The binder covered a largely helical surface of a tail assembly chaperone, where exposed hydrophobic side chains lay beside a cluster of acidic ones. All structures and binding outcomes described here were computed, and none was measured.

Target sequence: MTAKFKLVPGGTFKHNVEIPMAGTDELQKLEFVFKRLNTDELKDVQKNFQTRVEELDEQYKTTALSATERDEILRPYMVEYVLAVAEGWELKDEFGAENLAVLLVNYPRAFEAISIQYQRELWSIRQKP

Starting binder, a nanobody numbered sequentially along its chain: QVQLVESGGGLVQAGGSLRLSCAASGSVFGISAMGWYRQAPGKERELVAAIRIVSGKTYYADSVKGRFTISRDNAKNTVYLQMNSLKPEDTAVYYCAARDFLLDQEYWGQGTQVTVSS

The two are predicted to dock like this:
Amino acid sequence: MTAKFKLVPGGTFKHNVEIPMAGTDELQKLEFVFKRLNTDELKDVQKNFQTRVEELDEQYKTTALSATERDEILRPYMVEYVLAVAEGWELKDEFGAENLAVLLVNYPRAFEAISIQYQRELWSIRQKP
Amino acid sequence: QVQLVESGGGLVQAGGSLRLSCAASGSVFGISAMGWYRQAPGKERELVAAIRIVSGKTYYADSVKGRFTISRDNAKNTVYLQMNSLKPEDTAVYYCAARDFLLDQEYWGQGTQVTVSS
């Protein structure tokens, strides 16, 4: 039996996100259950995040923010992004806003890793083994 | 990290036009604005024009309003500066710049020379 082509595939896919951790060159792997967004849906999610970045940049243009303060201000929007593109992970911890915030507090480079690797998988699904 | 590559500078007579390009590559997710600065010999670097990436809101120095237009191509992560009605006082090195609020970084290109002869 050959798989039928689906014009609108939808659904989800699993992918291991490789996340940097301080004190080692070894990337930590965390498997997410990602939503299979189409290009228009992904553009909307990305635009929503970039809108928040732009608004915060304008709001704080005359305020010297520490790295900690900047991370704290951005974290709710990073969590919002991840919830928009994923619906689960391999961990026993419940997938949701609270535990995503815990992830981002403990792994400062996790958001960049998640967002970049998700985009790479969406664009390359049909081009790579 | 973001890399900026400018192009389009050169020599032009007064009253002429040039179009500068700046292509951004790398992790652009946190970029909130891009723009152009210029620096003439013996003078301080000054903002010429800037554009917000999402809203498209533009800003211009008074000296270039009505003559210069900043625009962007979202598909290519490229910003353009259309410079019309050029004057000898527009002669400078023009630098592309980008603001990354997520990483709290300013990125700069290497600059491109614009020379306007009388």

At the start, the binder's Phe29 in CDR1 and Phe101 and Leu102 in CDR3 made the main hydrophobic contacts. Its Ser32, Arg52, Ser55 and Arg99 faced the target's acidic cluster of Glu54, Asp57 and Glu58, while its Asp104 paired with target Arg70. This design was the first lead, and each mutant was built on the current lead and compared with it.

The first mutant was Phe101Ala. The CDR3 phenylalanine had rested against target Val53, Leu56, Asp57, Leu65, Arg70 and Leu74. Checked in silico, it looked like a downgrade. Alanine kept a backbone hydrogen bond to Arg70 but reached none of the leucines, probably leaving a hydrophobic hollow unfilled.

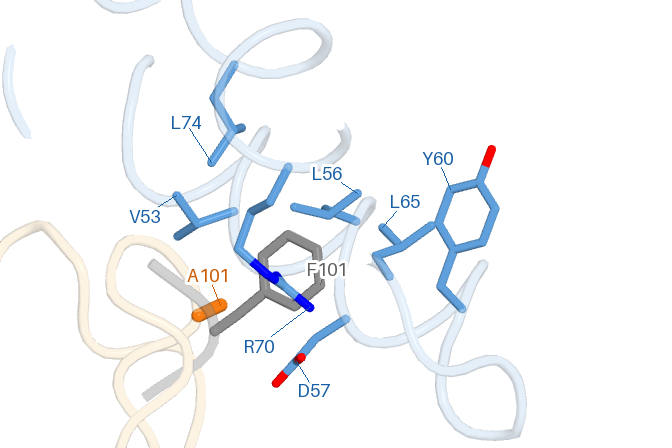
Phe101Ala near target Val53, Leu56, Leu65 and Leu74, with the old side chain gray, the new one orange and target residues blue. Dashes in these pictures mark polar contacts in a single prediction; the text goes by what most predictions agree on, which may be fewer bonds.

Val28Leu changed a CDR1 residue that only grazed target Gln50. The variant was predicted to bind better and became the current lead. Leu28 made a backbone hydrogen bond to Gln50, and binder Lys57 gained a salt bridge to target Glu58. Neither involved the leucine side chain, so the benefit may have come from a shift in how the loop sat.

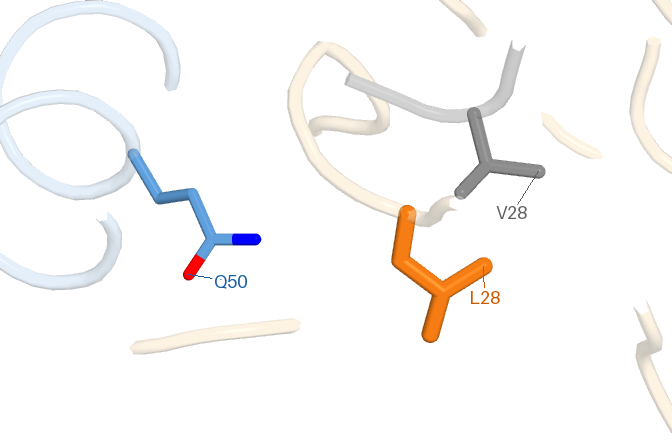
Val28Leu beside target Gln50.

Arg52Gln + Leu102Ala + Leu103Met altered CDR2 and CDR3 together. Arg52 had formed salt bridges to target Asp57 and Glu58, Leu102 had lain against target Phe49 and Phe111, and Leu103 had brushed target Glu112. Predicted affinity fell sharply, and no reliable binding arrangement emerged. Charge pairing and hydrophobic bulk were removed at once, so the blame could not be divided.

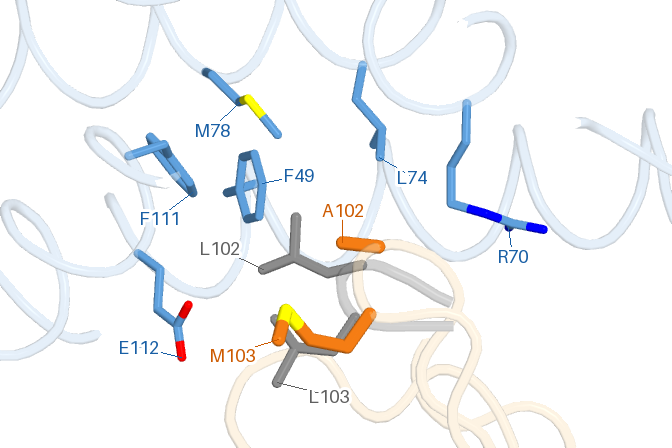
Leu102Ala and Leu103Met, laid onto the earlier pose, near target Phe49, Phe111 and Glu112.

Leu102Arg put a charge where leucine had met target Phe49 and Phe111. In the calculation it was a downgrade. Arginine formed salt bridges to target Asp71 and Glu112, hydrogen-bonded to the Pro108 backbone and lay along Leu74 and Met78. It left both phenylalanines, however, and in this background the polar gains apparently did not repay that loss.

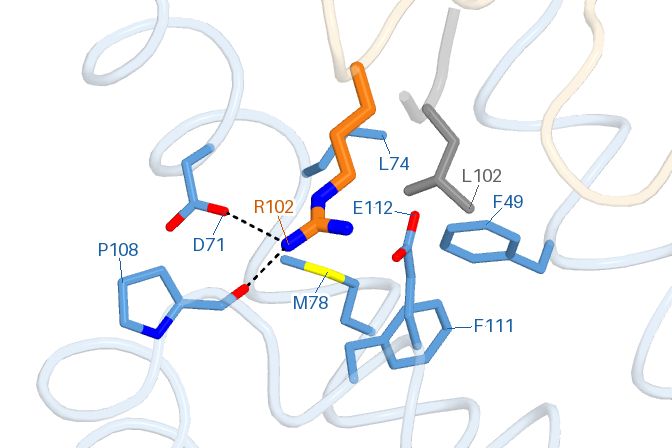
Leu102Arg among target Phe49, Asp71, Pro108, Phe111 and Glu112.

Phe101Tyr added a hydroxyl to the ring that sat among target Val53, Leu56, Leu65 and Leu74. The variant looked like a far worse binder than the current lead in the model. Tyrosine lost Leu65, Leu74 and the backbone hydrogen bond to target Arg70, suggesting that the hollow accommodated a polar tip poorly.

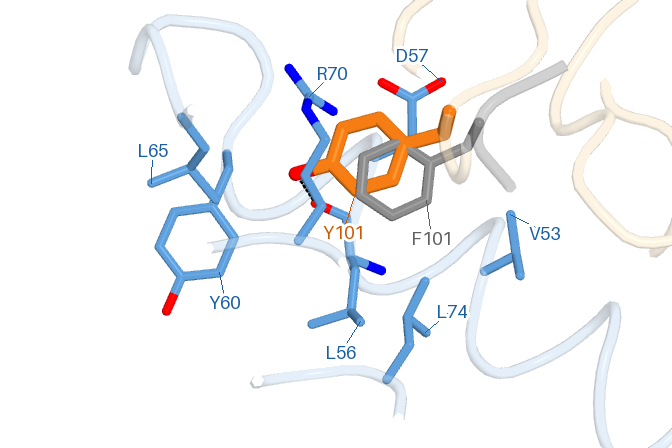
Phe101Tyr with target Leu56, Leu65, Arg70 and Leu74.

Phe29Trp enlarged the CDR1 ring that contacted target Gln46, Phe49, Tyr81, Phe111 and Ser115. Computed affinity fell. Tryptophan gained a hydrogen bond to Ser115 but lost Phe111, and the salt bridge from binder Lys57 to target Glu58 disappeared. The larger ring may have nudged the binder out of position.

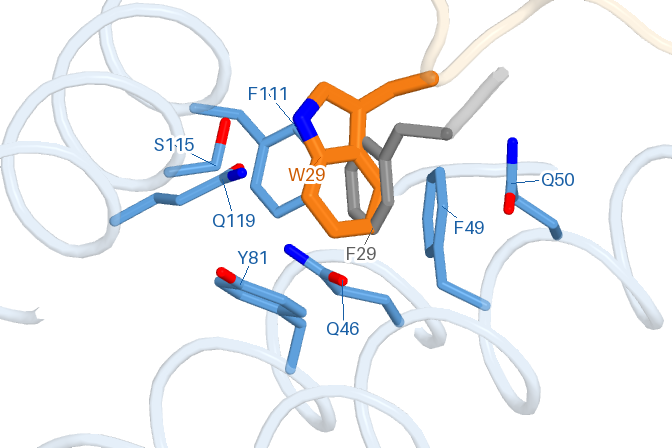
Phe29Trp near target Phe49, Tyr81, Phe111 and Ser115.

Arg52Asn replaced the CDR2 arginine that lay along target Glu54 and paired with Asp57 and Glu58. Checked in silico, it was a severe downgrade, with no dependable bound structure. Like the earlier glutamine, asparagine was shorter and neutral, so both results fitted a need for a long, positive side chain at the acidic cluster.

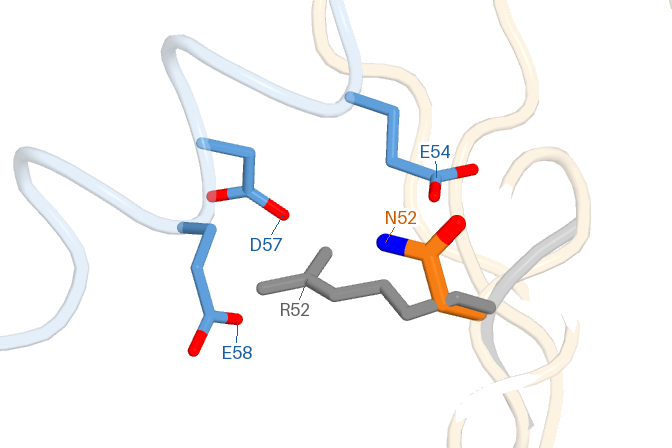
Arg52Asn, laid onto the earlier pose, facing target Glu54, Asp57 and Glu58.

Gly30Phe added a ring in CDR1 where glycine had scarcely reached target Val53. The variant was predicted to be a better binder and became the current lead. Phe30 settled against target Phe49, Leu74, Met78 and Phe111, and burying that nonpolar patch was the likely benefit. Binder Leu102 now lay against target Arg70, Asp71 and Leu74, and binder Ser27 gained a hydrogen bond to target Glu112.

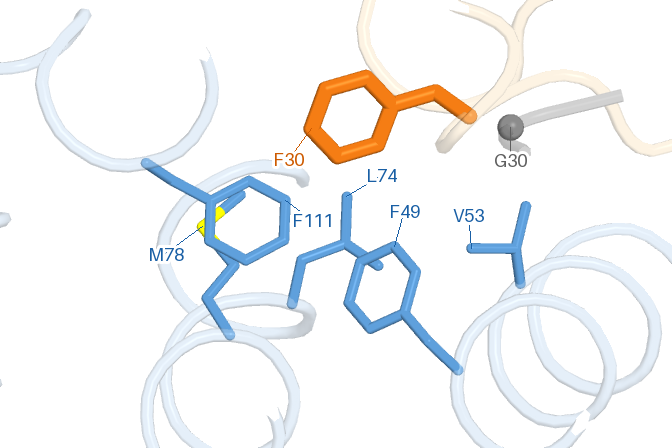
Gly30Phe with target Phe49, Leu74, Met78 and Phe111.

Ile31Thr changed a CDR1 residue in only faint contact with target Gln50 and Val53. Predicted affinity stayed about where it was, and the lead was kept. Threonine also just skimmed Val53, so this side chain seemed to contribute little.

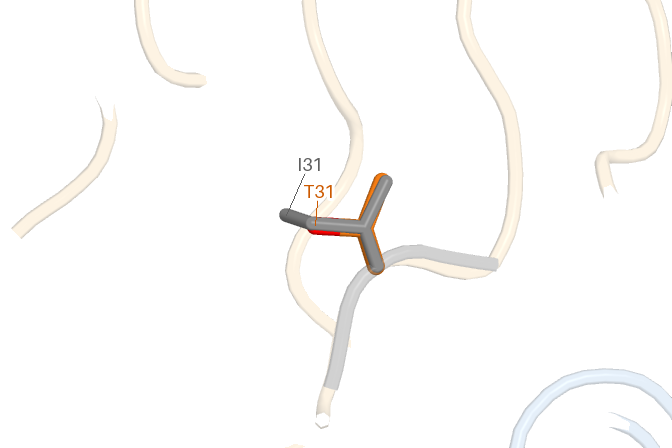
Ile31Thr, with no target residue close enough to be drawn.

Ser32Asp replaced the CDR1 serine that hydrogen-bonded to target Asp57. The model showed a steep downgrade and could not place the binder with confidence. A carboxylate facing the acidic cluster would probably have been repelled.

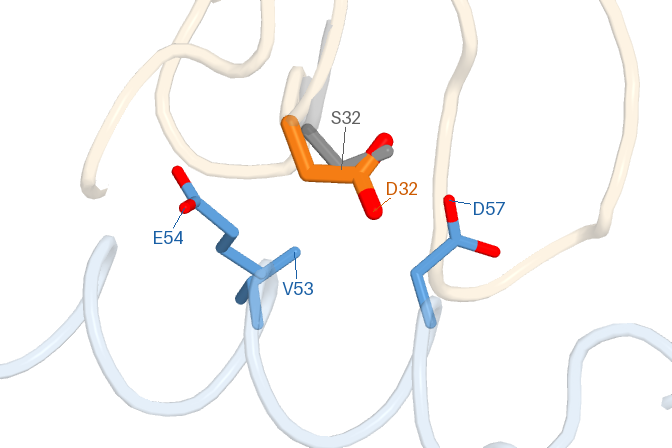
Ser32Asp, laid onto the earlier pose, near target Glu54 and Asp57.

Ser32Leu exchanged the same hydroxyl partner of target Asp57 for a hydrocarbon. The variant was expected to bind worse than the current lead. Leucine touched target Glu54 and Asp57 without a hydrogen bond, and binder Phe30 lost target Phe49 and Leu74, as though the extra bulk had displaced the loop.

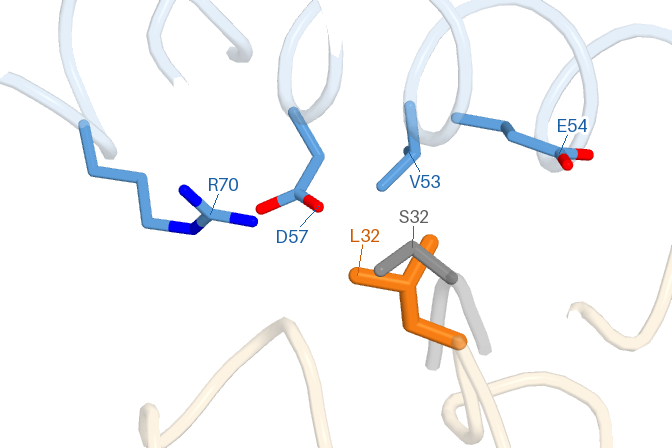
Ser32Leu beside target Val53, Glu54 and Asp57.

Ser32Glu put a longer side chain in place of the serine bonded to target Asp57. Computed affinity dropped greatly, and again no credible complex formed. The added reach evidently did not relieve the likely repulsion between acids.

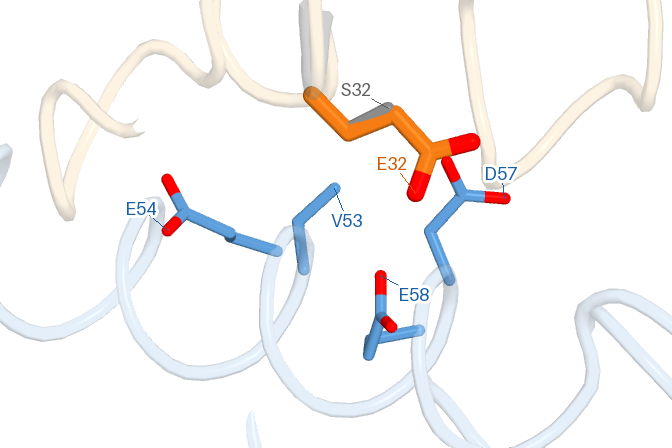
Ser32Glu, laid onto the earlier pose, near target Glu54, Asp57 and Glu58.

Tyr59Phe removed a hydroxyl from a CDR2 residue with no lasting target contact. In silico it looked like a wash and was not carried forward. Phenylalanine likewise made no persistent contact, consistent with a position outside the interface.

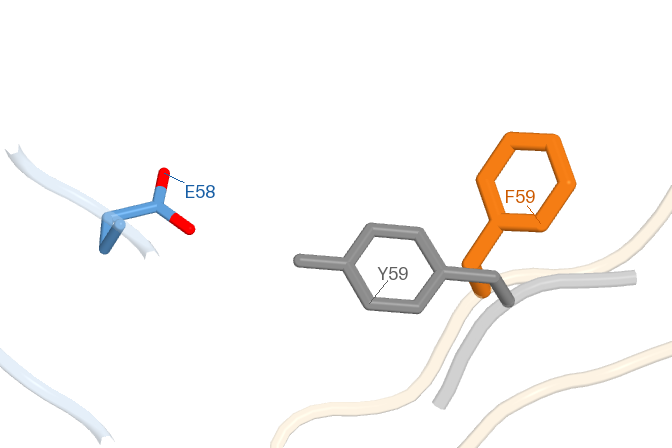
Tyr59Phe with target Glu58.

Phe29Trp + Ser55Leu + Leu102Tyr involved all the CDRs. Phe29 had touched target Phe49, Tyr81, Phe111 and Ser115, Ser55 had hydrogen-bonded to target Glu54, and Leu102 had met target Arg70, Asp71 and Leu74. The variant was predicted to bind neither better nor worse, so the lead stood. Trp29 lost Tyr81, and Leu55 kept the backbone bond to Glu54 but not the side-chain bond. Tyr102 added contact with target Met78 and a hydrogen bond to Asp71. Gains and losses may have cancelled.

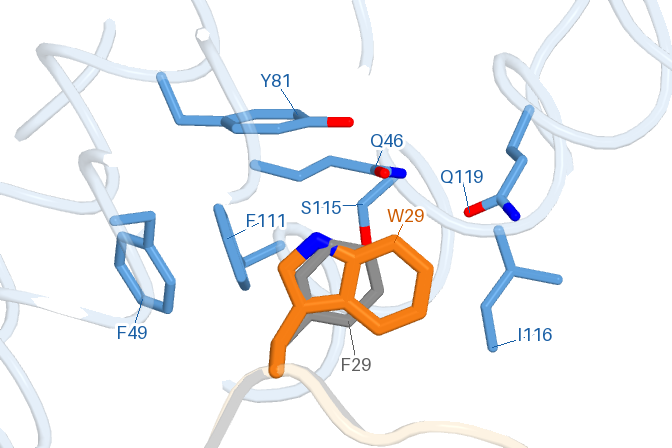
Phe29Trp, from the combined mutant, near target Phe49, Tyr81, Phe111 and Ser115.

Leu28Met + Phe30Gly + Asp104Arg came next. Leu28 had made a backbone bond to target Gln50, Phe30 had covered the patch around target Phe49 and Met78, and Asp104 had paired with target Arg70. Predicted affinity fell a long way. Met28 kept its bond, but Gly30 vacated the patch and Arg104 brought a like charge close to Arg70. Both of the latter changes plausibly hurt, though their shares were unresolved.

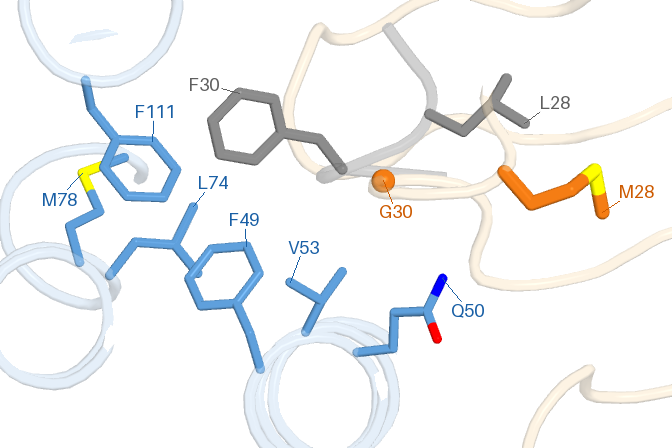
Phe30Gly and Leu28Met with target Phe49, Gln50, Met78 and Phe111.

Ser32Asn offered a neutral amide in place of the hydroxyl bonded to target Asp57. Checked in silico, it was a large downgrade. Asparagine touched target Val53, Glu54 and Asp57 but made no hydrogen bond. Serine's small size and bonding geometry therefore seemed to matter, although the contacts did not explain why asparagine cost more than leucine.

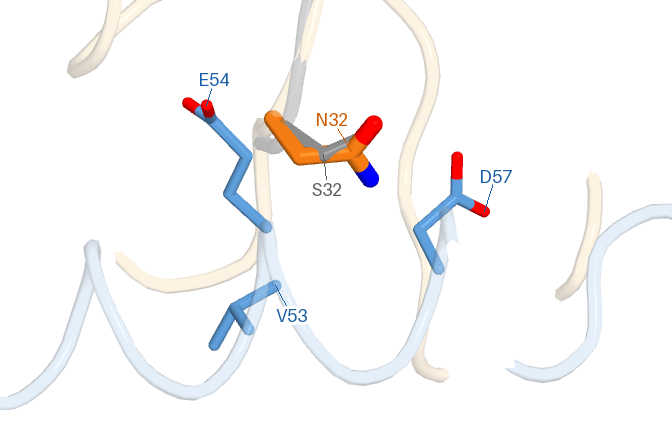
Ser32Asn beside target Val53, Glu54 and Asp57.

Leu28Ile + Phe29Leu + Leu102Arg combined CDR1 and CDR3 substitutions. Leu28 had bonded to target Gln50 through its backbone, Phe29 had met target Phe49, Tyr81, Phe111 and Ser115, and Leu102 had lain by target Arg70, Asp71 and Leu74. The variant looked like a better binder in the model and became the current lead. Ile28 lost the backbone bond, while Leu29 kept the aromatic partners and traded Ser115 for target Gln46 and Gln50. Arg102 again bridged to target Asp71 and Glu112 and bonded to the Pro108 backbone. With binder Phe30 now covering Phe49 and Phe111, arginine may have become affordable, but no single substitution could be credited.

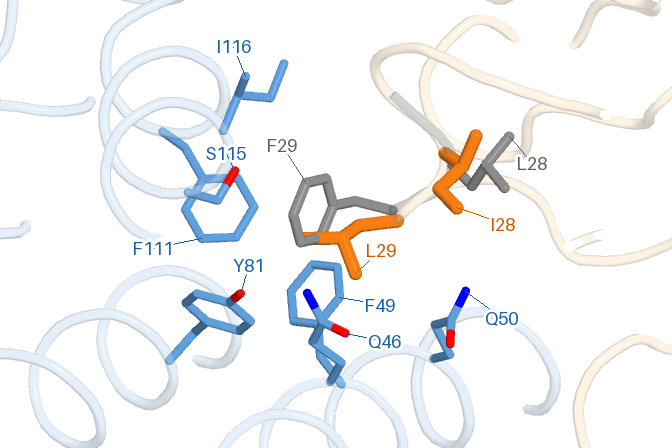
Phe29Leu and Leu28Ile near target Gln46, Phe49, Gln50, Tyr81 and Phe111.

Phe101Ile put a branched side chain in place of the ring against target Leu56, Asp57, Arg70 and Leu74. Computed affinity fell, and the lead was retained. Isoleucine kept the backbone bond to Arg70 and touched target Val53, but no longer lay against Arg70, and binder Arg102 lost Leu74. The flat ring probably fitted the site better.

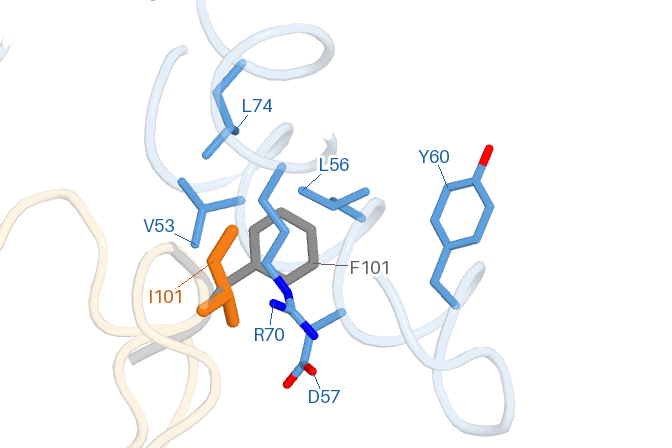
Phe101Ile among target Val53, Leu56, Arg70 and Leu74.

The best design overall was the lead produced by Leu28Ile + Phe29Leu + Leu102Arg. It differed from the start by Val28Ile + Phe29Leu + Gly30Phe + Leu102Arg, had a confidently modelled interface and was predicted to bind far better.

Final sequence: QVQLVESGGGLVQAGGSLRLSCAASGSILFISAMGWYRQAPGKERELVAAIRIVSGKTYYADSVKGRFTISRDNAKNTVYLQMNSLKPEDTAVYYCAARDFRLDQEYWGQGTQVTVSS

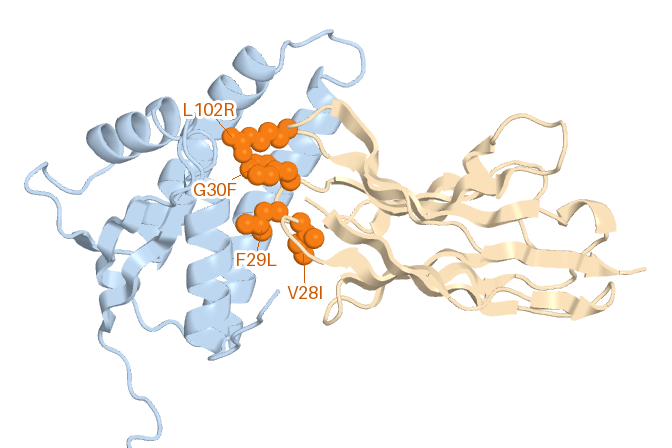
The final complex, with the target pale blue, the binder pale orange and the side chains that differ from the start as orange spheres.

Against this target, the predictions favored hydrophobic coverage bordered by matched charges. Binder position 30 did well with phenylalanine over target Phe49, Leu74, Met78 and Phe111. Position 29 accepted phenylalanine or, in combination, leucine beside target Tyr81, whereas tryptophan alone was unfavorable. Position 101 preferred phenylalanine near target Leu56 and Leu74 to alanine, isoleucine or tyrosine.

At the target's acidic cluster, the models favored the binder's long, positive Arg52 and small, hydrogen-bonding Ser32. Binder Ser55 and Arg99 also remained there, and Asp104 still paired with target Arg70, though none of these was tested alone. Arginine at binder position 102 reached target Asp71 and Glu112, but was favored only in a design that also carried Ile28, Leu29 and Phe30. Positions 31 and 59 tolerated the substitutions tried. The predictions argued against acidic or larger residues at 32, short neutral ones at 52, uncovering the hydrophobic patch and, less certainly, placing a positive charge at 104.